The target is a MaoC-like domain-containing protein from Actinomycetes, with the sequence: MTDYGSTATVFSQDDLDAFGIVSGGTGLIHTEPEYARTTSFGATLVQGIYLLAVVERQLCELVPNWADGGTISVKFVSPVKTGDEFRVHFASDPDEQNRVQIEAHAGDRVALAGTAQLPA

The starting binder is a nanobody, numbered sequentially along its chain: QVQLQESGGGLVQAGGSLRLSCAASGGLSFFFKMAWFRQAPGKAREFAAGIGVKSGSTDYEDSVKGRFTISRDNAKNTMYLQMNSLKPEDTAVYYCAASTTVTGLDLSRWDEYQYWGKGTQVTVSS

Predicted starting complex, target first:
Amino acid sequence: MTDYGSTATVFSQDDLDAFGIVSGGTGLIHTEPEYARTTSFGATLVQGIYLLAVVERQLCELVPNWADGGTISVKFVSPVKTGDEFRVHFASDPDEQNRVQIEAHAGDRVALAGTAQLPA
Amino acid sequence: QVQLQESGGGLVQAGGSLRLSCAASGGLSFFFKMAWFRQAPGKAREFAAGIGVKSGSTDYEDSVKGRFTISRDNAKNTMYLQMNSLKPEDTAVYYCAASTTVTGLDLSRWDEYQYWGKGTQVTVSS
Repeated sequence: MTDYGSTATVFSQDDLDAFGIVSGGTGLIHTEPEYARTTSFGATLVQGIYLLAVVERQLCELVPNWADGGTISVKFVSPVKTGDEFRVHFASDPDEQNRVQIEAHAGDRVALAGTAQLPA
Repeated sequence: QVQLQESGGGLVQAGGSLRLSCAASGGLSFFFKMAWFRQAPGKAREFAAGIGVKSGSTDYEDSVKGRFTISRDNAKNTMYLQMNSLKPEDTAVYYCAASTTVTGLDLSRWDEYQYWGKGTQVTVSS
């Protein structure tokens, strides 16, 4: 349910499973719904590297030479569950023209926050 | 503070052309995206054309596609809208918009733009 954003990402269990196969992120918390249901999270969790991949894909679209030297530094603030609406927000840094602030949300919760340094 | 100033509007006969300009007083470098929106009398404001400032990618509302071209000149801190083959239906106030923040990559969402010009009137007579 995306009211005004066409860029929200919703991860399915099939997505997590496929990413696990290619990345090696196959822990039970990512790939086994019945196991995940017994945890305090109550659902499977998206792999952190998968969340970063979504952020970097959007940076590549926004910044044409991102892959040529961009760097990213983030903290994972709270988990993202299958079915959550994951949205990435970018803001220009008023003090540094080559720095972008990043804040990503799962619903109304901050899931990931940090900065990107754009290539020179 | 950043201010957006439109120019280039006016009265033109159907089939004619106009070029709108949007000058950004603080420059374009802090924007992720810019766009032109238009509002005809008694209608809601609607997306006309948008551009990703860093990427150069563009998007157009279907009714203007092929007739309008959005561009920018970073050295002059100015965005342009070239409007060709104008129709009476293009009559509207045209607004320049820009964003220093984005959620998603859609150029057409008016609620993702924080900076707005005062608008310039375009009137196309038959």

Every structure and binding effect described here is a computational prediction, not a laboratory measurement.

Do leucine in place of Lys54 and alanine in place of Ser55, both in the binder's CDR2, affect binding? The starting design has no reliable pose, so neither old residue has known contacts.

They seem to: predicted binding improves, and this variant becomes the parent sequence. Ala55 rests against the target's Pro64, while Leu54 grazes its Leu62, Val63, Pro64 and Leu118. This nonpolar patch plausibly suits greasy side chains better than a charge and a hydroxyl, though the credit cannot be divided between the two replacements.

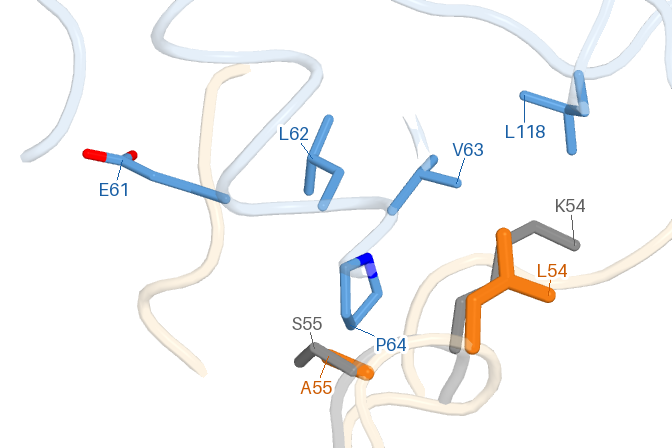
Leucine and alanine in place of Lys54 and Ser55 near the target's Leu62, Val63 and Pro64, with old side chains gray, new ones orange and target residues blue. In every panel, a dashed line is a polar contact in that particular model; a bond that most other predictions lack is treated as absent in the text.

What is the net effect of leucine in place of Phe32? This CDR1 phenylalanine packs against the target's Phe90, Ala91, Ser92 and Val100.

A net gain in predicted binding, so the variant is the new parent sequence. Leu32 keeps all those contacts except Val100. The binder's Ala55 gains a backbone hydrogen bond with target Leu62, and its Thr103 a hydrogen bond to target His89. Binder Phe30 trades target Asn98 and Leu118 for Gln97, and binder Val102 leaves target Leu62. The smaller side chain may let the loops settle more favorably.

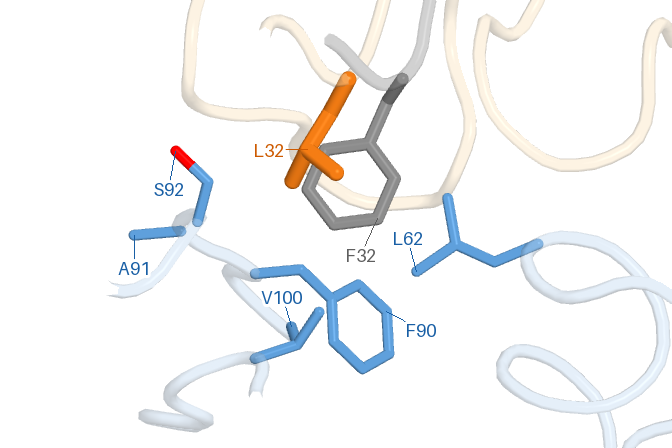
Leucine in place of Phe32, beside the target's Phe90, Ala91, Ser92 and Val100.

Does phenylalanine in place of Leu105 reduce the binder's affinity? This CDR3 leucine nestles among the target's helical Gln58, Glu61 and Leu62 and its strand residue Phe90.

Yes, predicted affinity falls sharply, and the parent sequence stands. Phe105 retains only Glu61 and Leu62. The binder's Phe30 also loses target Ser92 and Gln97, and its Val102 loses target Phe90. The rigid ring probably fits poorly between helix and strand, displacing other parts of the binder.

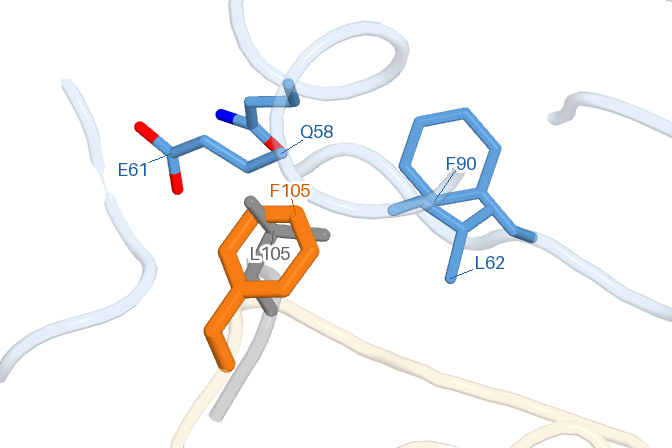
Phenylalanine in place of Leu105, with the target's Gln58, Glu61, Leu62 and Phe90.

Does asparagine in place of Gly104 damage binding? In the parent sequence, this CDR3 glycine forms a backbone hydrogen bond with the target's Val88.

It does; modelled binding suffers badly, and the variant is dropped. Asn104 touches target Gly5 and no longer bonds to Val88. Also gone are the hydrogen bonds from binder Ala55 and Thr103, and the contact of binder Leu105 with target Phe90. This spot may need glycine's small size or its unusual backbone freedom.

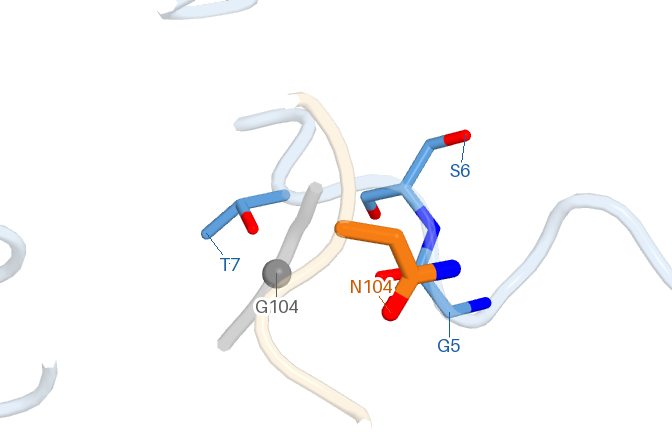
Asparagine in place of Gly104 near the target's Gly5, Ser6 and Thr7, with the old binder laid onto the new pose.

How, does proline in place of Thr101 change binding? The threonine lies in CDR3, against the target's Ala91.

It severely erodes predicted binding, so the threonine stays. The variant has no dependable pose. Proline lacks an amide hydrogen and restricts the backbone, which could disturb a loop that runs along a target strand, although the loss of threonine itself may matter as much.

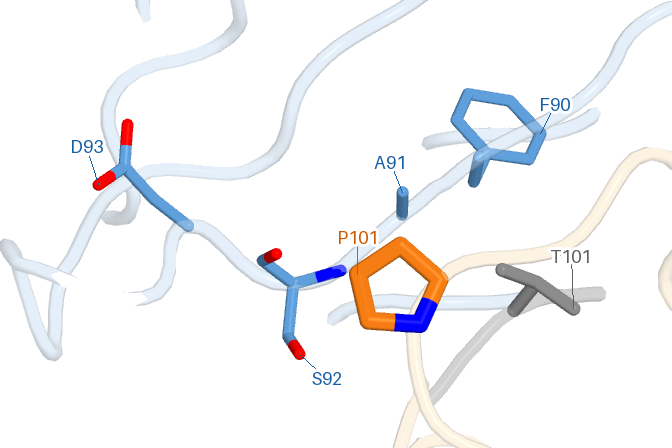
Proline in place of Thr101, laid onto the parent's pose beside target residues Phe90 to Asp93.

Is binding better with alanine in place of Thr101, the same CDR3 residue that touches target Ala91?

No, it is predicted to be far worse, and the parent sequence is kept. Again the binder cannot be placed with confidence. Alanine imposes none of proline's constraints, so threonine's side chain seems to contribute something. Its branch next to the backbone favors an extended chain, and it offers Ala91 more surface than a methyl group does.

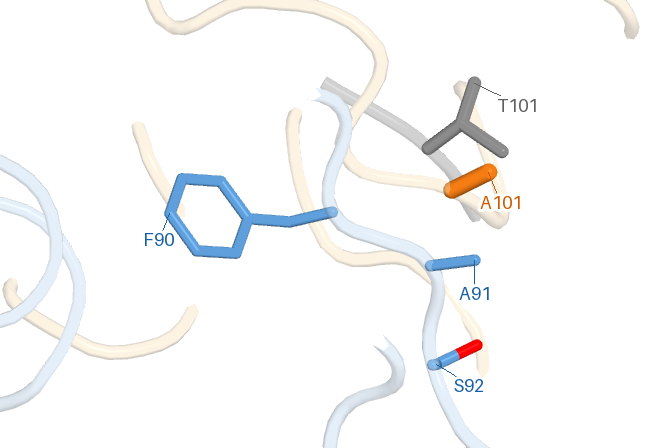
Alanine in place of Thr101, laid onto the parent's pose beside the target's Phe90, Ala91 and Ser92.

Does proline in place of Leu54 affect how the binder binds? In the current parent sequence, this CDR2 leucine leans on the target's Leu62.

It seems to: predicted binding weakens greatly, and the leucine remains. No trustworthy pose emerges. Proline is also nonpolar, but it has less reach and may bend CDR2 away from the patch around Leu62.

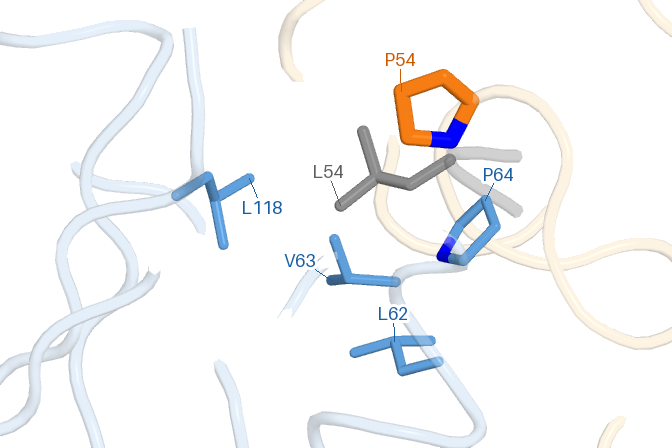
Proline in place of Leu54, with the target's Leu62, Val63, Pro64 and Leu118.

What is the net effect of histidine in place of Thr103? This CDR3 threonine touches the target's Thr7, Arg87 and His89, and hydrogen-bonds to His89.

A large net loss in computed binding, which leaves the parent sequence unchanged. The model finds no convincing arrangement for the complex. Histidine can form hydrogen bonds too, but its ring is probably too bulky, with its polar atoms too far out, to stand in for threonine's hydroxyl.

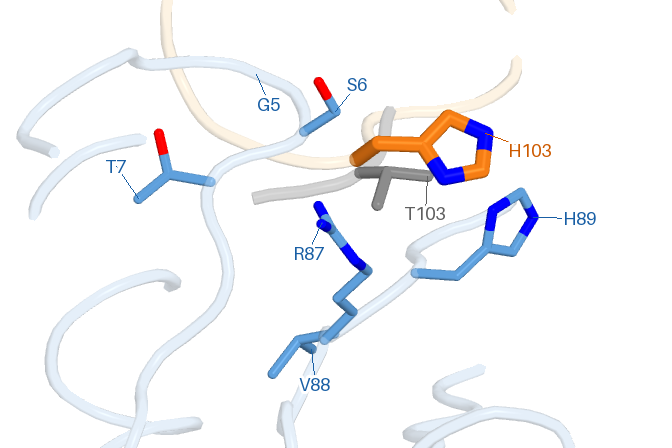
Histidine in place of Thr103, near the target's Thr7, Arg87 and His89.

Does histidine in place of Leu32 reduce affinity? The CDR1 leucine sits against the target's Phe90, Ala91 and Ser92.

Yes, expected affinity drops steeply, and Leu32 is retained. The variant's position on the target is uncertain. Both phenylalanine and leucine support a pose here, so polarity is a likelier cause than size: histidine's nitrogens may be buried without hydrogen-bond partners.

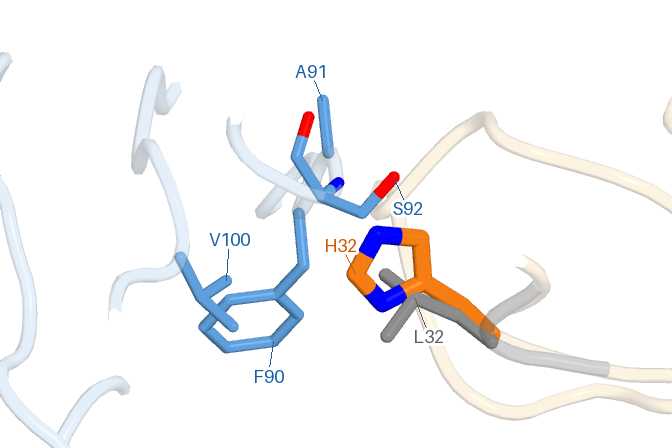
Histidine in place of Leu32, laid onto the parent's pose beside the target's Phe90, Ala91, Ser92 and Val100.

Does tryptophan in place of Leu105 damage binding? This is the CDR3 leucine that contacts the target's Gln58, Glu61, Leu62 and Phe90.

It does; predicted binding suffers heavily, and the variant is set aside. Whereas phenylalanine keeps a pose with fewer contacts, the still larger tryptophan yields no reliable one. Together they suggest a hollow that fits leucine but has little room for an aromatic ring.

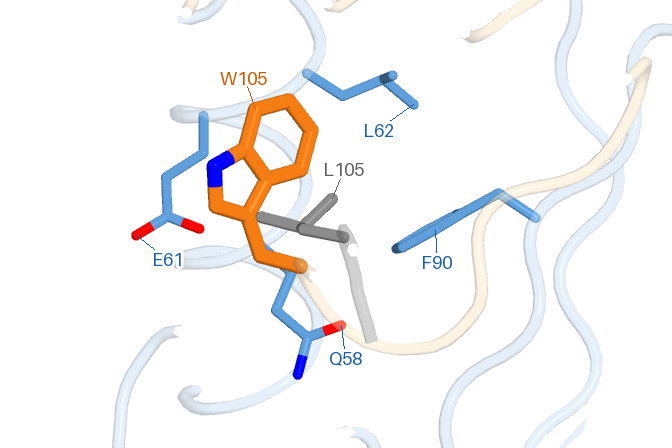
Tryptophan in place of Leu105, with the target's Gln58, Glu61, Leu62 and Phe90.

How does arginine in place of Gly104 change binding? The CDR3 glycine's contact is its backbone hydrogen bond with target Val88.

It erodes modelled binding drastically, so glycine stays. No credible pose is found. Since neutral asparagine and long, charged arginine both fare poorly, the likely trouble is having a side chain at all where the two backbones meet.

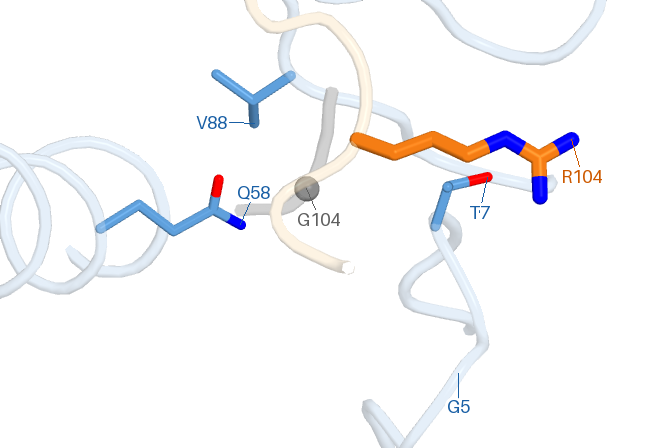
Arginine in place of Gly104, laid onto the parent's pose near the target's Gly5, Thr7, Gln58 and Val88.

Is binding better with arginine in place of Leu28? This CDR1 leucine only brushes the target's Gln97.

Better, yes, according to the prediction, and this variant becomes the parent sequence. Arg28 forms a salt bridge with target Asp95, and the binder's Phe30 gains a contact with target Val100. Leucine has little to offer this acidic target loop, whereas a long, positive side chain can pair with a carboxylate, which probably explains the gain.

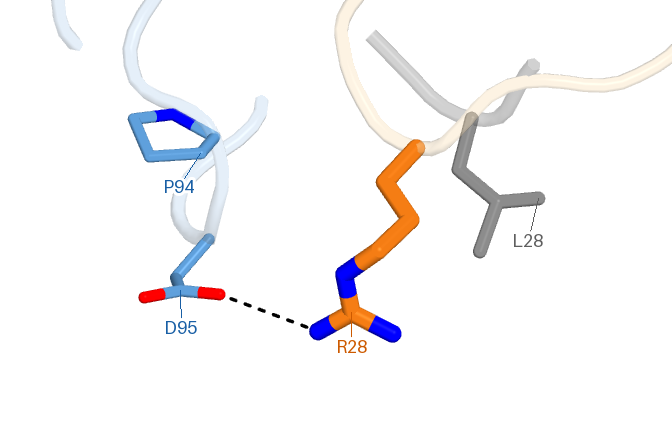
Arginine in place of Leu28, beside the target's Pro94 and Asp95.

Do tyrosine in place of Phe30 and serine in place of Val102 affect binding? Phe30, in CDR1, packs against the target's Ser92, Gln97 and Val100 and makes a backbone hydrogen bond to Ser92. Val102, in CDR3, lies against target Phe90 and bonds to it backbone to backbone.

They seem to: predicted binding weakens markedly, and neither is carried forward. The variant lacks a well-defined pose. Each replacement brings a hydroxyl to a packing site, and serine also removes nonpolar surface. Either or both could be responsible, as neither is tried alone.

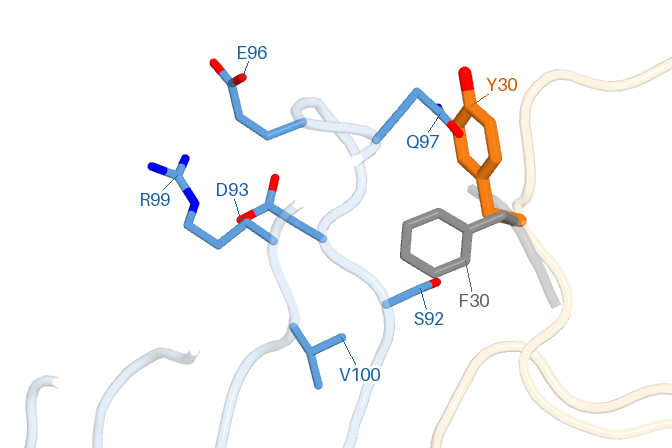
Tyrosine in place of Phe30, laid onto the parent's pose near the target's Ser92, Gln97 and Val100.

What is the net effect of methionine in place of Ala55? In the present parent sequence, this CDR2 alanine lightly touches the target's Glu61, Leu62, Val63 and Pro64.

A large net loss in predicted binding, so alanine is kept. Met55 packs against all four residues and makes a backbone hydrogen bond with Leu62, but the binder's Leu105 loses target Phe90. The longer side chain may gain its contacts at the expense of CDR3's fit, though the contacts alone do not explain so large a loss.

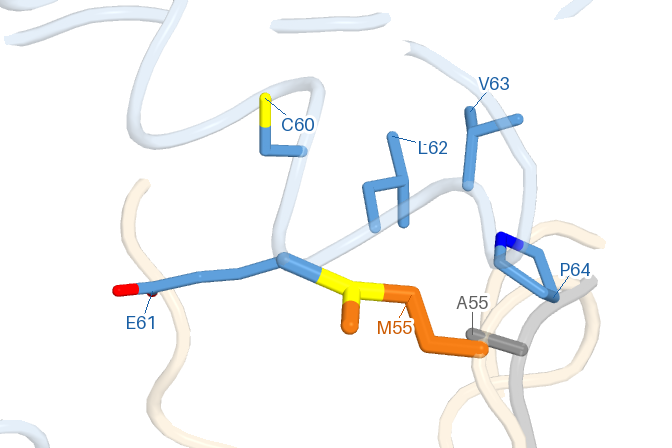
Methionine in place of Ala55, with target residues Cys60 to Pro64.

Does proline in place of Asp106 reduce affinity? This CDR3 aspartate rests against the target's Thr7.

Yes, computed affinity decreases greatly, and the parent sequence holds. The binder shifts on the target, with Pro106 just skimming target Asp3. Binder Val102 loses its packing on target Phe90, Thr103 its hydrogen bond to target His89, and Leu105 its contact with target Gln58. Proline's constrained backbone probably reshapes the stretch of CDR3 just before it.

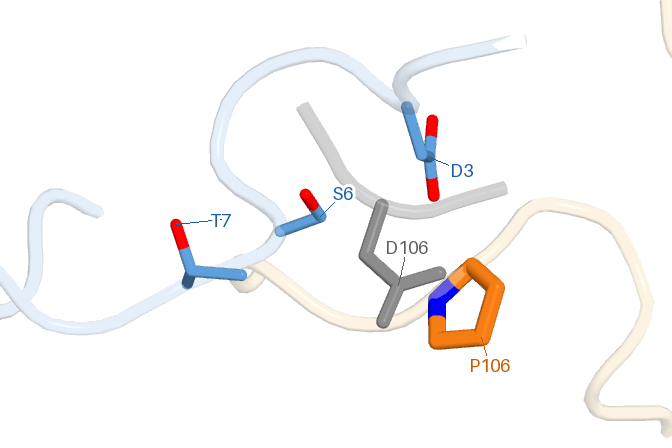
Proline in place of Asp106, near the target's Asp3, Ser6 and Thr7.

Does leucine in place of Thr101 damage binding? The CDR3 threonine still packs against the target's Ala91.

It does; predicted binding suffers, though less than with proline or alanine, and threonine is retained. Leu101 keeps the Ala91 contact, but binder Leu105 loses target Phe90. All three replacements fit the idea that threonine's particular shape or hydroxyl helps position CDR3, with leucine's bulk only a partial substitute.

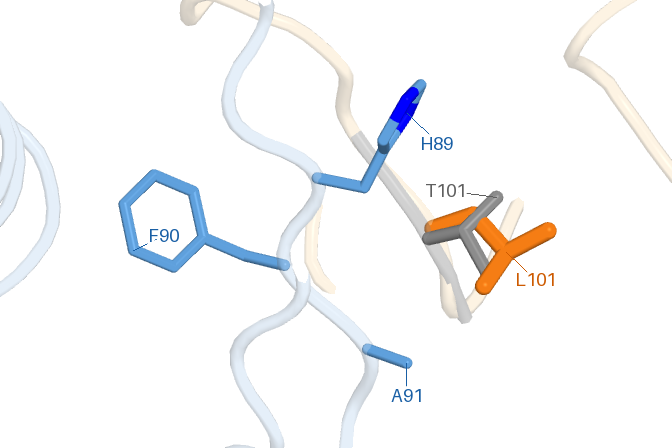
Leucine in place of Thr101, beside the target's His89, Phe90 and Ala91.

The best design overall carries arginine in place of Leu28, leucine in place of Phe32 and of Lys54, and alanine in place of Ser55. It has a confidently modelled interface and is predicted to bind far better than the starting nanobody. Its sequence is: QVQLQESGGGLVQAGGSLRLSCAASGGRSFFLKMAWFRQAPGKAREFAAGIGVLAGSTDYEDSVKGRFTISRDNAKNTMYLQMNSLKPEDTAVYYCAASTTVTGLDLSRWDEYQYWGKGTQVTVSS

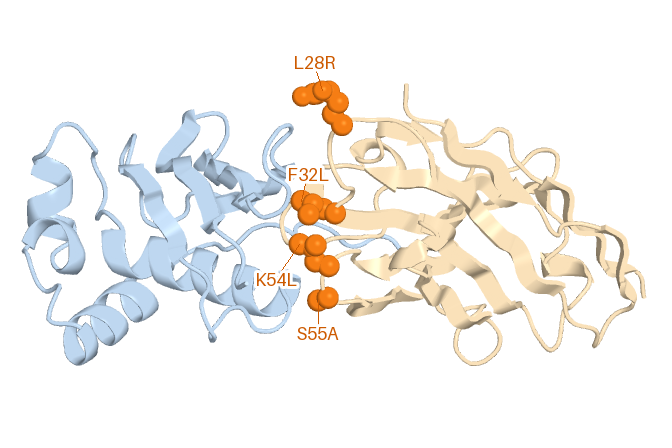
The final complex, with the target pale blue, the binder pale orange and the side chains that differ from the start as orange spheres.

The predictions favor a binder that pairs with the target's strand from Arg87 to Ser92. In CDR3, Thr100, Val102 and Gly104 form backbone hydrogen bonds with target Ser92, Phe90 and Val88, respectively. This stretch does best with threonine at 101, threonine at 103 to bond with target His89, and glycine at 104. Binder Leu105 fits between the target's helix and Phe90, and binder Asp106 meets target Thr7.

Around that core, the predictions favor nonpolar packing from binder Phe30 and Leu32 near target Ser92, and an arginine at 28 to reach target Asp95. In CDR2, they favor leucine at 54 with a small alanine at 55, facing target Leu62 to Pro64. They disfavor aromatic rings at binder position 105, histidine at 32 or 103, side chains at 104, methionine at 55, proline at 54, 101 or 106, and tyrosine at 30 combined with serine at 102.